The nanobody in this example covers a patch of strands and neighboring loops on the signal recognition particle 19 kDa protein of a Thermoplasmatota archaeon. The surface mixes basic, acidic and aromatic side chains, and the binder's CDR3 loop lies along one of its strands. All structures and effects on binding described here come from computation, with no experimental measurement.

Target sequence: MVRKERKTWIIYPEYFDKSKSRSEGRRVPTELSVSSPKLKEIGAILDSLDIPNRLEKYQHHPASWYEGNGRVFIPKQKGSKQEILKIIAEKLKERKKEQ

Starting nanobody: QVQLQESGGGLVQAGGSLRLSCAASGSISINDELGWYRQAPGKQRELVAAIRPGHRPKYANSVKGRFTISRDNAANTVYLQMNSLKPEDTAVYYCNVQRYVSPDEAYEYWGQGTQVTVSS

Modelled complex:
Amino acid sequence: MVRKERKTWIIYPEYFDKSKSRSEGRRVPTELSVSSPKLKEIGAILDSLDIPNRLEKYQHHPASWYEGNGRVFIPKQKGSKQEILKIIAEKLKERKKEQ
Amino acid sequence: QVQLQESGGGLVQAGGSLRLSCAASGSISINDELGWYRQAPGKQRELVAAIRPGHRPKYANSVKGRFTISRDNAANTVYLQMNSLKPEDTAVYYCNVQRYVSPDEAYEYWGQGTQVTVSS
Repeated sequence: MVRKERKTWIIYPEYFDKSKSRSEGRRVPTELSVSSPKLKEIGAILDSLDIPNRLEKYQHHPASWYEGNGRVFIPKQKGSKQEILKIIAEKLKERKKEQ
Repeated sequence: QVQLQESGGGLVQAGGSLRLSCAASGSISINDELGWYRQAPGKQRELVAAIRPGHRPKYANSVKGRFTISRDNAANTVYLQMNSLKPEDTAVYYCNVQRYVSPDEAYEYWGQGTQVTVSS
């Protein structure tokens, strides 16, 4: 019987924020980014993809920008993290258009 | 590998206090984030409190001022002091360790949980 530690990926709203440079945390191309991505929106998208997720809203000390807008935990998915980030980004753009 | 065992749960009247303990049986790294989460029936598991080296402890707004998280490195143990308990604090409380391998990837370890029931 093989026991394996479970890895999780941590995703920040800044990954998808059109107003952020890569050094400020953006992880997708500007063309795939949106204005003011919200943690709850990312959670809803993950729910629609049947990806288990846990949202953490957290007030941070000034030392870390990642802690300011919350974060979401998902189990490591098949494929690359970049692939899932692009899917989330596309869904975020769709939500903006349909509203 | 880290194994976690919670203790200290039970039944208490509103306004009372409990102290939860979480003993770790493996090595805990300096970079590990230690925390307490809770889950009430029909609700999602939520963060209660967390300790991360180099940062002030984090607390959920609903428990700020009433709960205190602390760490005893020599005993390899994390505590949650719960004061002024309310019926809405009723939940299973879980100990959690997040071992970061990078800023955005971690191994997570969970305890089995301990029941806290606050009667009115």

Residues are numbered sequentially along each chain, without an antibody numbering scheme. Every replacement is in the binder, and each design is built from and compared with the current lead, initially the starting nanobody.

The first design combines Arg52Leu in CDR2 with Tyr100Leu and Asp104His in CDR3. Arg52 has no steady contact, while Tyr100 packs on the target's Ile10 and hydrogen-bonds to its Arg71. Asp104 pairs backbones with Ile10, hydrogen-bonds to the target's Tyr15 and forms salt bridges with its Arg27 and Lys81. Predicted affinity holds steady. The binder shifts, Leu52 meets the target's His60, and Leu100 only grazes its partners. His104 lacks the salt bridges but hydrogen-bonds to Tyr15 and Arg27, which may compensate.

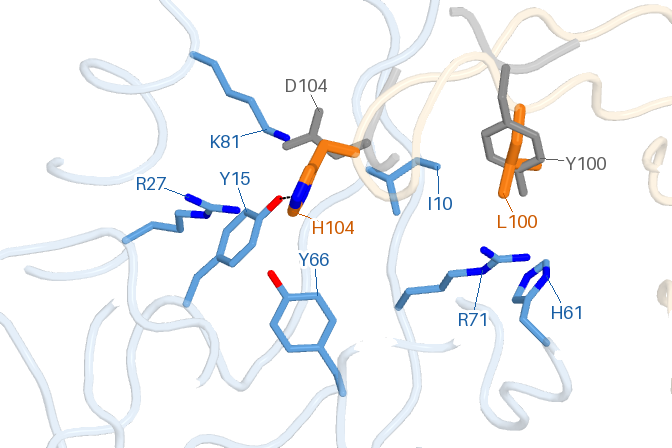
Asp104His and Tyr100Leu near Ile10, Arg27 and Arg71, with old side chains gray, new ones orange and target residues blue. In every panel, a dashed line is a polar contact in that particular model; the text follows the consensus of the predictions, so the two can differ.

Next come Lys58Arg in CDR2 and Pro103Gln and Glu108Leu in CDR3. Lys58 rests on the target's Tyr58, Pro103 brushes its Ile10 and Tyr12, and Glu108 packs on its Thr8 and forms a salt bridge with its Arg54. Predicted affinity is essentially unchanged. Arg58 gains a salt bridge with the target's Glu56, Gln103 makes a backbone hydrogen bond with Tyr12, and Leu108 still covers Thr8. The gains may offset the lost Arg54 bridge.

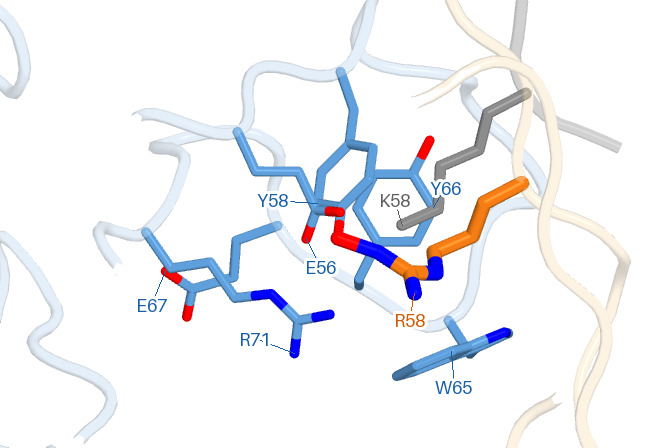
Lys58Arg beside the target's Glu56, Tyr58 and Trp65.

Another design joins Arg56Glu, Asp104Tyr and Ala106Gly. Arg56, in CDR2, contacts the target's His61, Asp104 bridges its Arg27 and Lys81, and Ala106, in CDR3, pairs backbones with its Thr8. Predicted affinity falls. No reliable binding arrangement emerges, and the three effects cannot be separated.

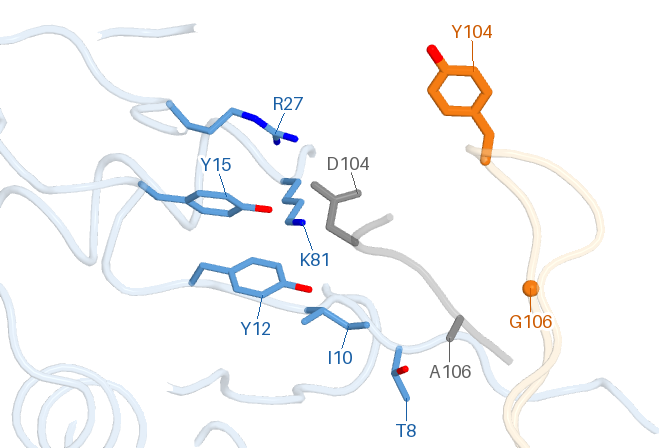
Asp104Tyr and Ala106Gly, laid onto the earlier pose, near the target's Thr8, Arg27 and Lys81.

Asp104Arg alone reverses the charge held between the target's Arg27 and Lys81. Predicted affinity falls sharply, and the binder's placement becomes uncertain. Repulsion from both basic neighbors is the likely cause.

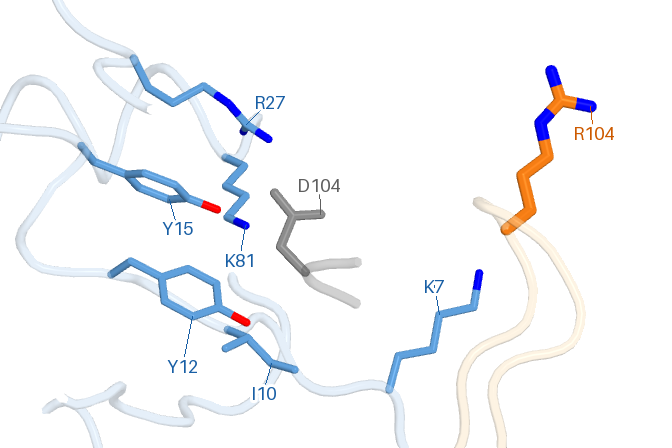
Asp104Arg, laid onto the earlier pose, near the target's Arg27 and Lys81.

Asp104Gln puts a neutral amide in place of the same salt-bridging carboxylate. Here predicted affinity falls, without a dependable pose. Losing the charge probably matters, although the histidine design suggests that the loss can be absorbed in some settings.

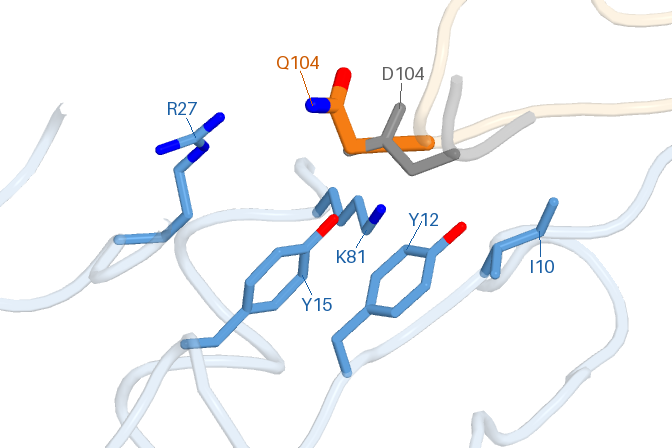
Asp104Gln beside the target's Tyr15, Arg27 and Lys81.

Pro103Ile replaces the proline that skims the target's Ile10 and Tyr12. Predicted affinity stays level. Ile103 packs on the target's His61 and Trp65, but the binder's Arg56 stops packing on His61, so one contact may simply replace another.

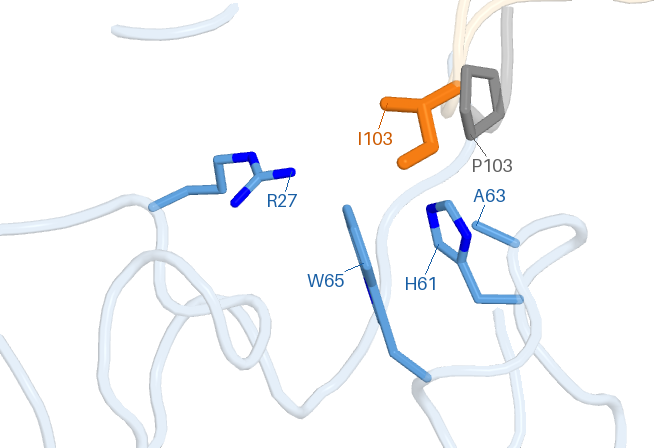
Pro103Ile beside the target's His61 and Trp65.

Glu108Asp shortens the side chain that touches the target's Thr8 and Arg54. Although the charge is preserved, predicted affinity falls and the pose is unresolved. Aspartate may be too short to reach Arg54 well and too polar to pack as leucine does.

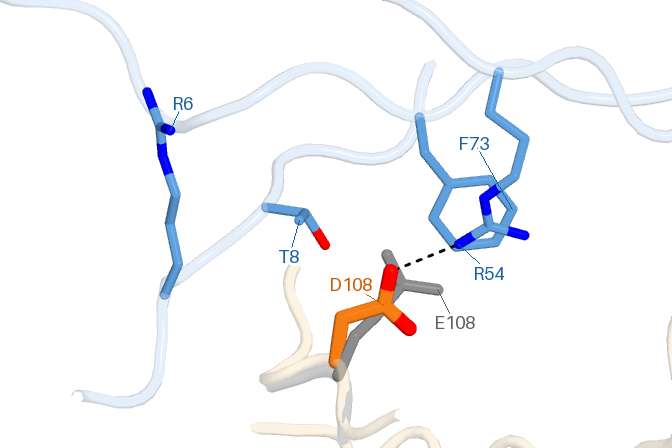
Glu108Asp near the target's Thr8 and Arg54.

Lys58Met removes a positive charge from a residue lying on the target's Tyr58, close to its Arg71. There is little change in predicted affinity. Methionine keeps the Tyr58 contact, and any repulsion from Arg71 appears to have been minor.

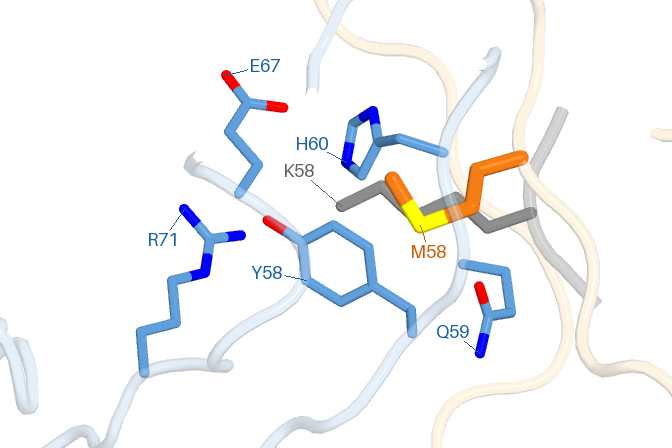
Lys58Met beside the target's Tyr58 and Arg71.

Arg52His, Asp104Gln and Glu108Leu together alter a residue without steady contacts and the two acids that pair with the target's Arg27, Lys81 and Arg54. Predicted affinity falls, and no clear pose is found. Asp104Gln could account for this, since it has that effect alone.

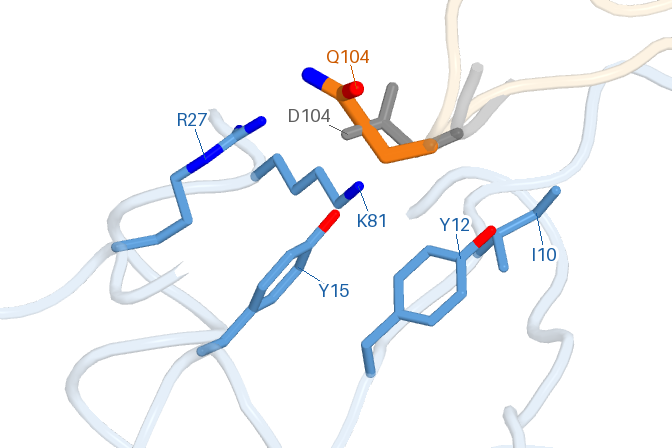
Asp104Gln near the target's Ile10, Arg27 and Lys81.

Tyr107Gly removes a CDR3 ring that packs on the target's Glu5 and Lys7. The result is a steep fall in predicted affinity, with no trustworthy pose. Besides giving up packing, glycine may loosen the stretch of backbone that pairs with the target's strand.

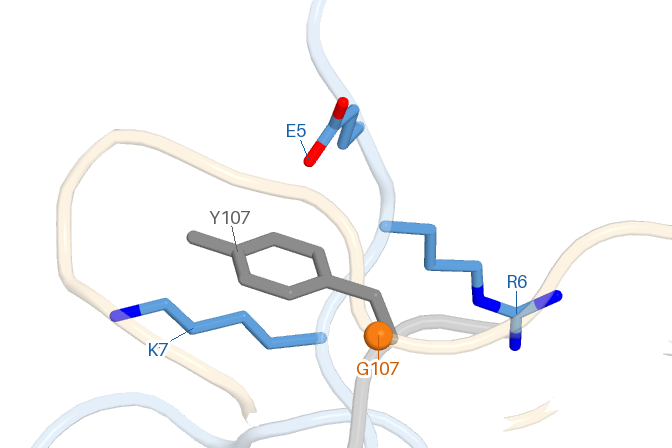
Tyr107Gly, laid onto the earlier pose, near the target's Glu5 and Lys7.

Pro103Tyr places an aromatic ring where proline scarcely reaches the target's Ile10 and Tyr12. Predicted affinity rises sharply, and this design becomes the current lead. Tyr103 packs on the target's Tyr12, Tyr15 and His61 and hydrogen-bonds to its Arg27. A large ring with a polar tip apparently fills this site as glutamine and isoleucine do not, outweighing losses such as the salt bridge from the binder's Glu33 to the target's Arg71.

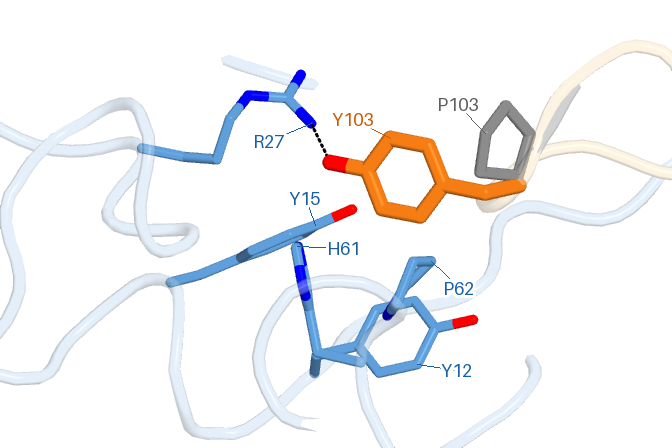
Pro103Tyr among the target's Tyr12, Tyr15, Arg27 and His61.

Glu108Lys reverses a charge that, in the current lead, pairs with the target's Arg54 while the side chain rests on its Phe73. Predicted affinity falls a long way, and the pose is in doubt. Lysine presumably turns attraction to Arg54 into repulsion.

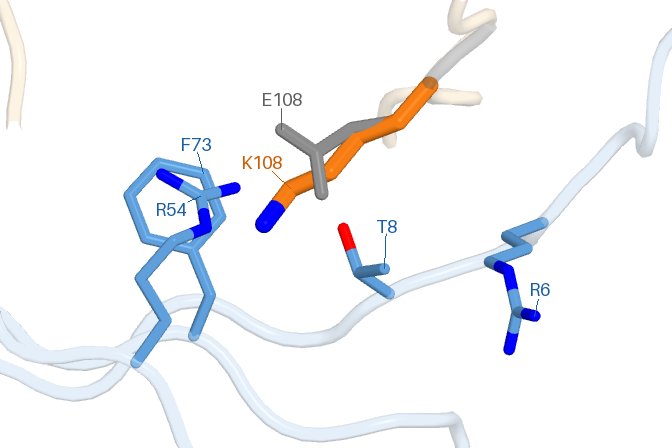
Glu108Lys, laid onto the earlier pose, near the target's Arg54 and Phe73.

Ala106Val enlarges a residue that holds the target's Thr8 through backbone hydrogen bonds. Predicted affinity rises, making this the current lead. Valine keeps the backbone pairing and packs on the target's Thr8, Ile10 and Phe73. Its branched side chain favors strand geometry and probably also buries more nonpolar surface.

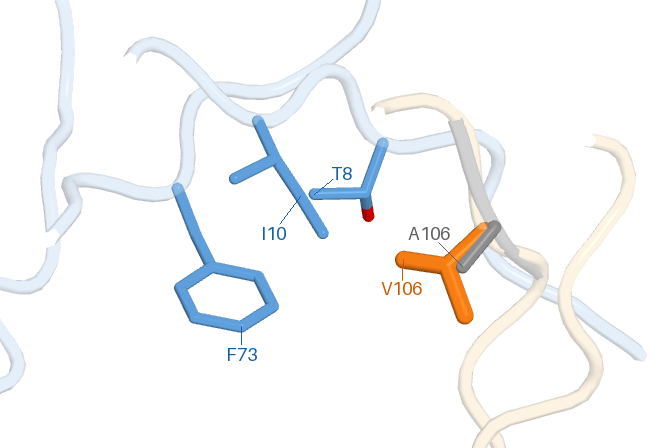
Ala106Val beside the target's Thr8, Ile10 and Phe73.

The following design combines Lys58Val with Gln98Leu and Val101Ile in CDR3. Lys58 now hydrogen-bonds to the target's Gln59 and remains near its Arg71, Gln98 packs on its Phe73, and Val101 has no steady partner. Predicted affinity rises, and all three pass into the current lead. Val58, Leu98 and Ile101 pack on the target's Tyr58, Phe73 and Lys7, respectively. The binder's Glu33 regains its salt bridge, while its Val106 loses touch with Ile10 and Phe73. Better nonpolar packing is a plausible reason, but no single replacement can be credited.

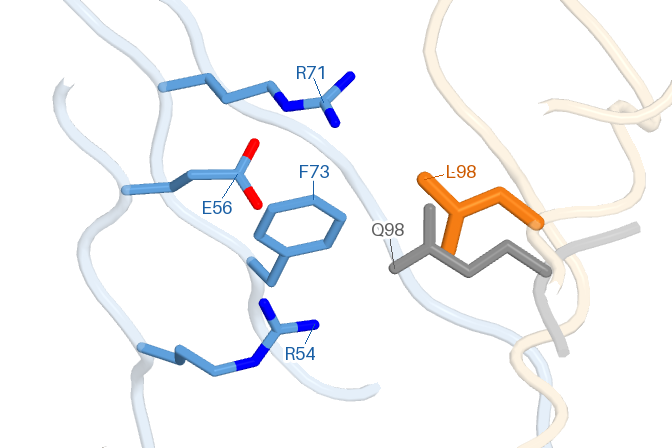
Gln98Leu near the target's Arg71 and Phe73.

Glu105Leu changes a CDR3 residue that packs on the target's Trp9 and forms a salt bridge with its Lys76. Predicted affinity barely moves. Leucine retains the Trp9 contact, suggesting that the charge is dispensable here.

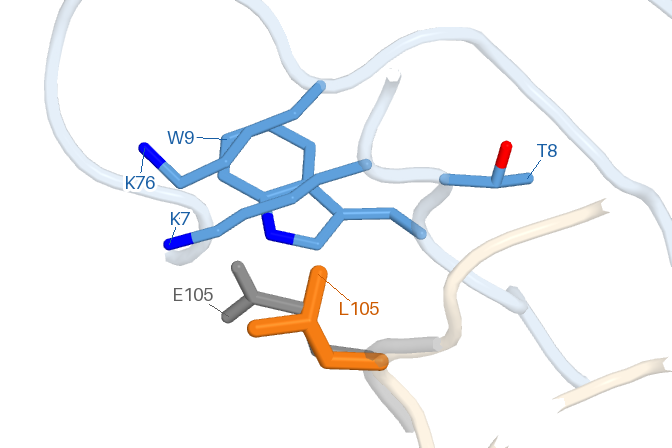
Glu105Leu beside the target's Trp9 and Lys76.

Tyr103Pro and Val106Ala restore two starting residues, alongside Tyr107Asn. In the current lead, Tyr103 contacts the target's Tyr15, Trp65 and Arg27, Val106 its Thr8, and Tyr107 its Glu5 and Lys7. Predicted affinity falls. Pro103 only brushes the target's Tyr12, Ala106 keeps just the backbone pairing, and Asn107 contacts Glu5 alone. Undoing two earlier gains probably explains the decline, leaving asparagine's share unknown.

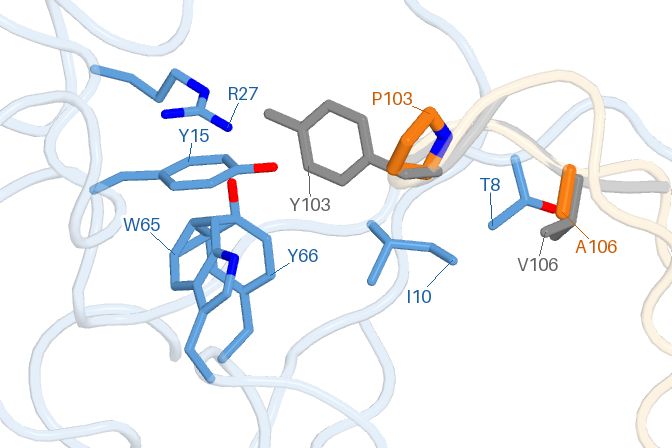
Tyr103Pro and Val106Ala near the target's Thr8, Tyr15 and Trp65.

Ile101Phe, Glu105Gln and Val106Asp alter contacts with the target's Lys7, its Trp9 and Lys76, and its Thr8, respectively. A large fall in predicted affinity follows, and the binder finds no settled position. Aspartate in the nonpolar space around valine is a reasonable suspect, though it is not tested alone.

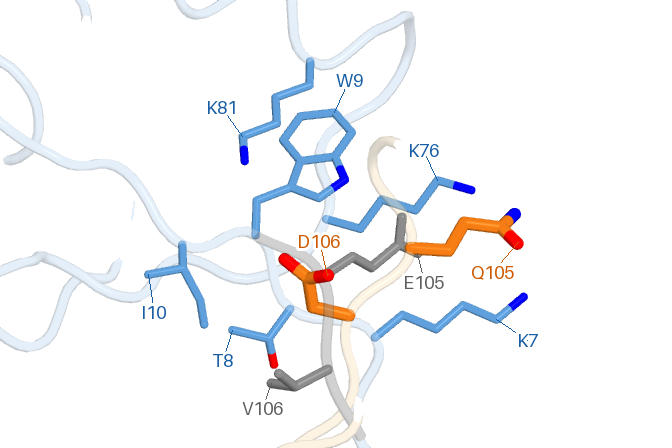
Val106Asp and Glu105Gln near the target's Thr8, Trp9 and Lys76.

Tyr107Glu substitutes an acid for the ring on the target's Glu5 and Lys7. Predicted affinity remains about the same, even though Glu107 hardly reaches the target's Arg6 and Lys7. The ring therefore seems replaceable, and the earlier glycine result may owe more to backbone flexibility.

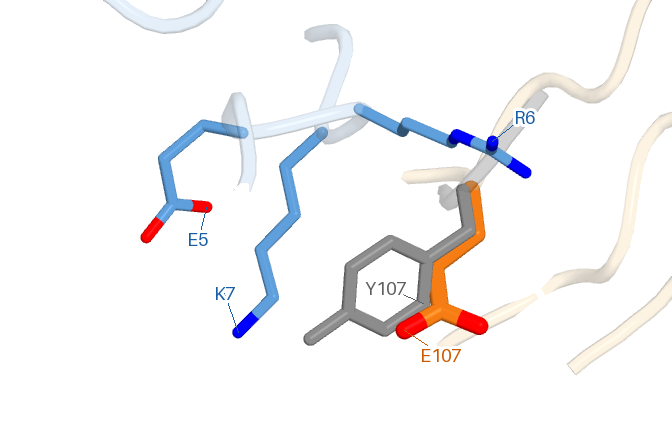
Tyr107Glu near the target's Glu5, Arg6 and Lys7.

Val58Phe enlarges the side chain resting on the target's Tyr58. Predicted affinity shows no real change. Phenylalanine makes only glancing contact with the tyrosine, so its bulk seems to go unused.

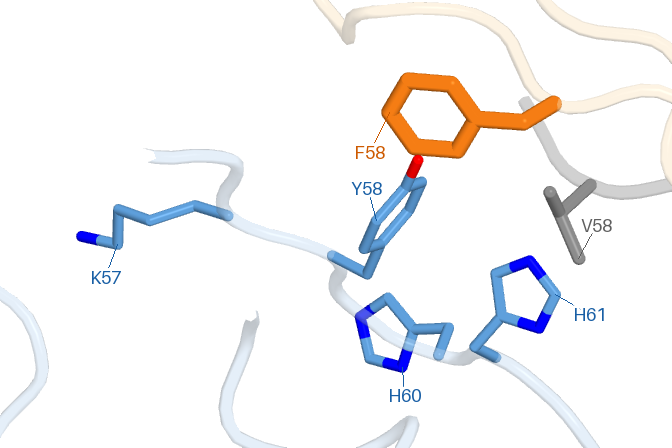
Val58Phe near the target's Tyr58 and His60.

The best design overall carries Lys58Val, Gln98Leu, Val101Ile, Pro103Tyr and Ala106Val. Its predicted affinity is far above that of the starting nanobody, and its interface is modelled with confidence.

Final nanobody: QVQLQESGGGLVQAGGSLRLSCAASGSISINDELGWYRQAPGKQRELVAAIRPGHRPVYANSVKGRFTISRDNAANTVYLQMNSLKPEDTAVYYCNVLRYISYDEVYEYWGQGTQVTVSS

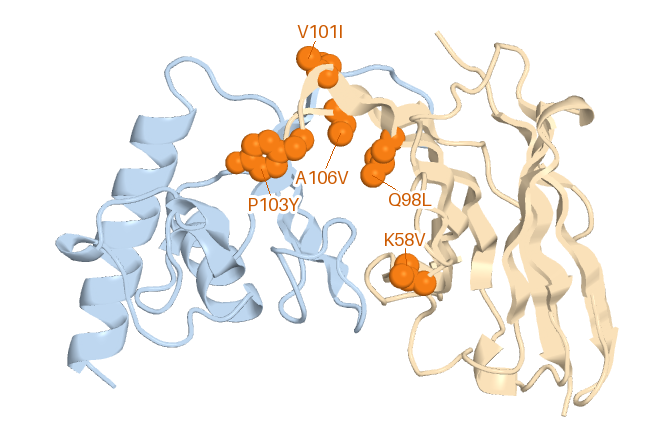
The final complex, with the target pale blue, the binder pale orange and the changed side chains as orange spheres.

The predictions favor a binder whose CDR3 carries the interface, with positions 104 and 106 pairing backbones with the target's Ile10 and Thr8. They favor tyrosine at 103, against the target's Tyr15 and Arg27, and valine at 106. Aspartate at 104 suits the target's Arg27 and Lys81, and glutamate at 108 suits its Arg54, although histidine and leucine, respectively, are tolerated in combination with other replacements. Nonpolar residues at binder positions 58, 98 and 101 help as a group, while 58, 105 and 107 each accept some variety. The replacements to avoid are arginine or glutamine at 104, lysine or aspartate at 108, and glycine at 107.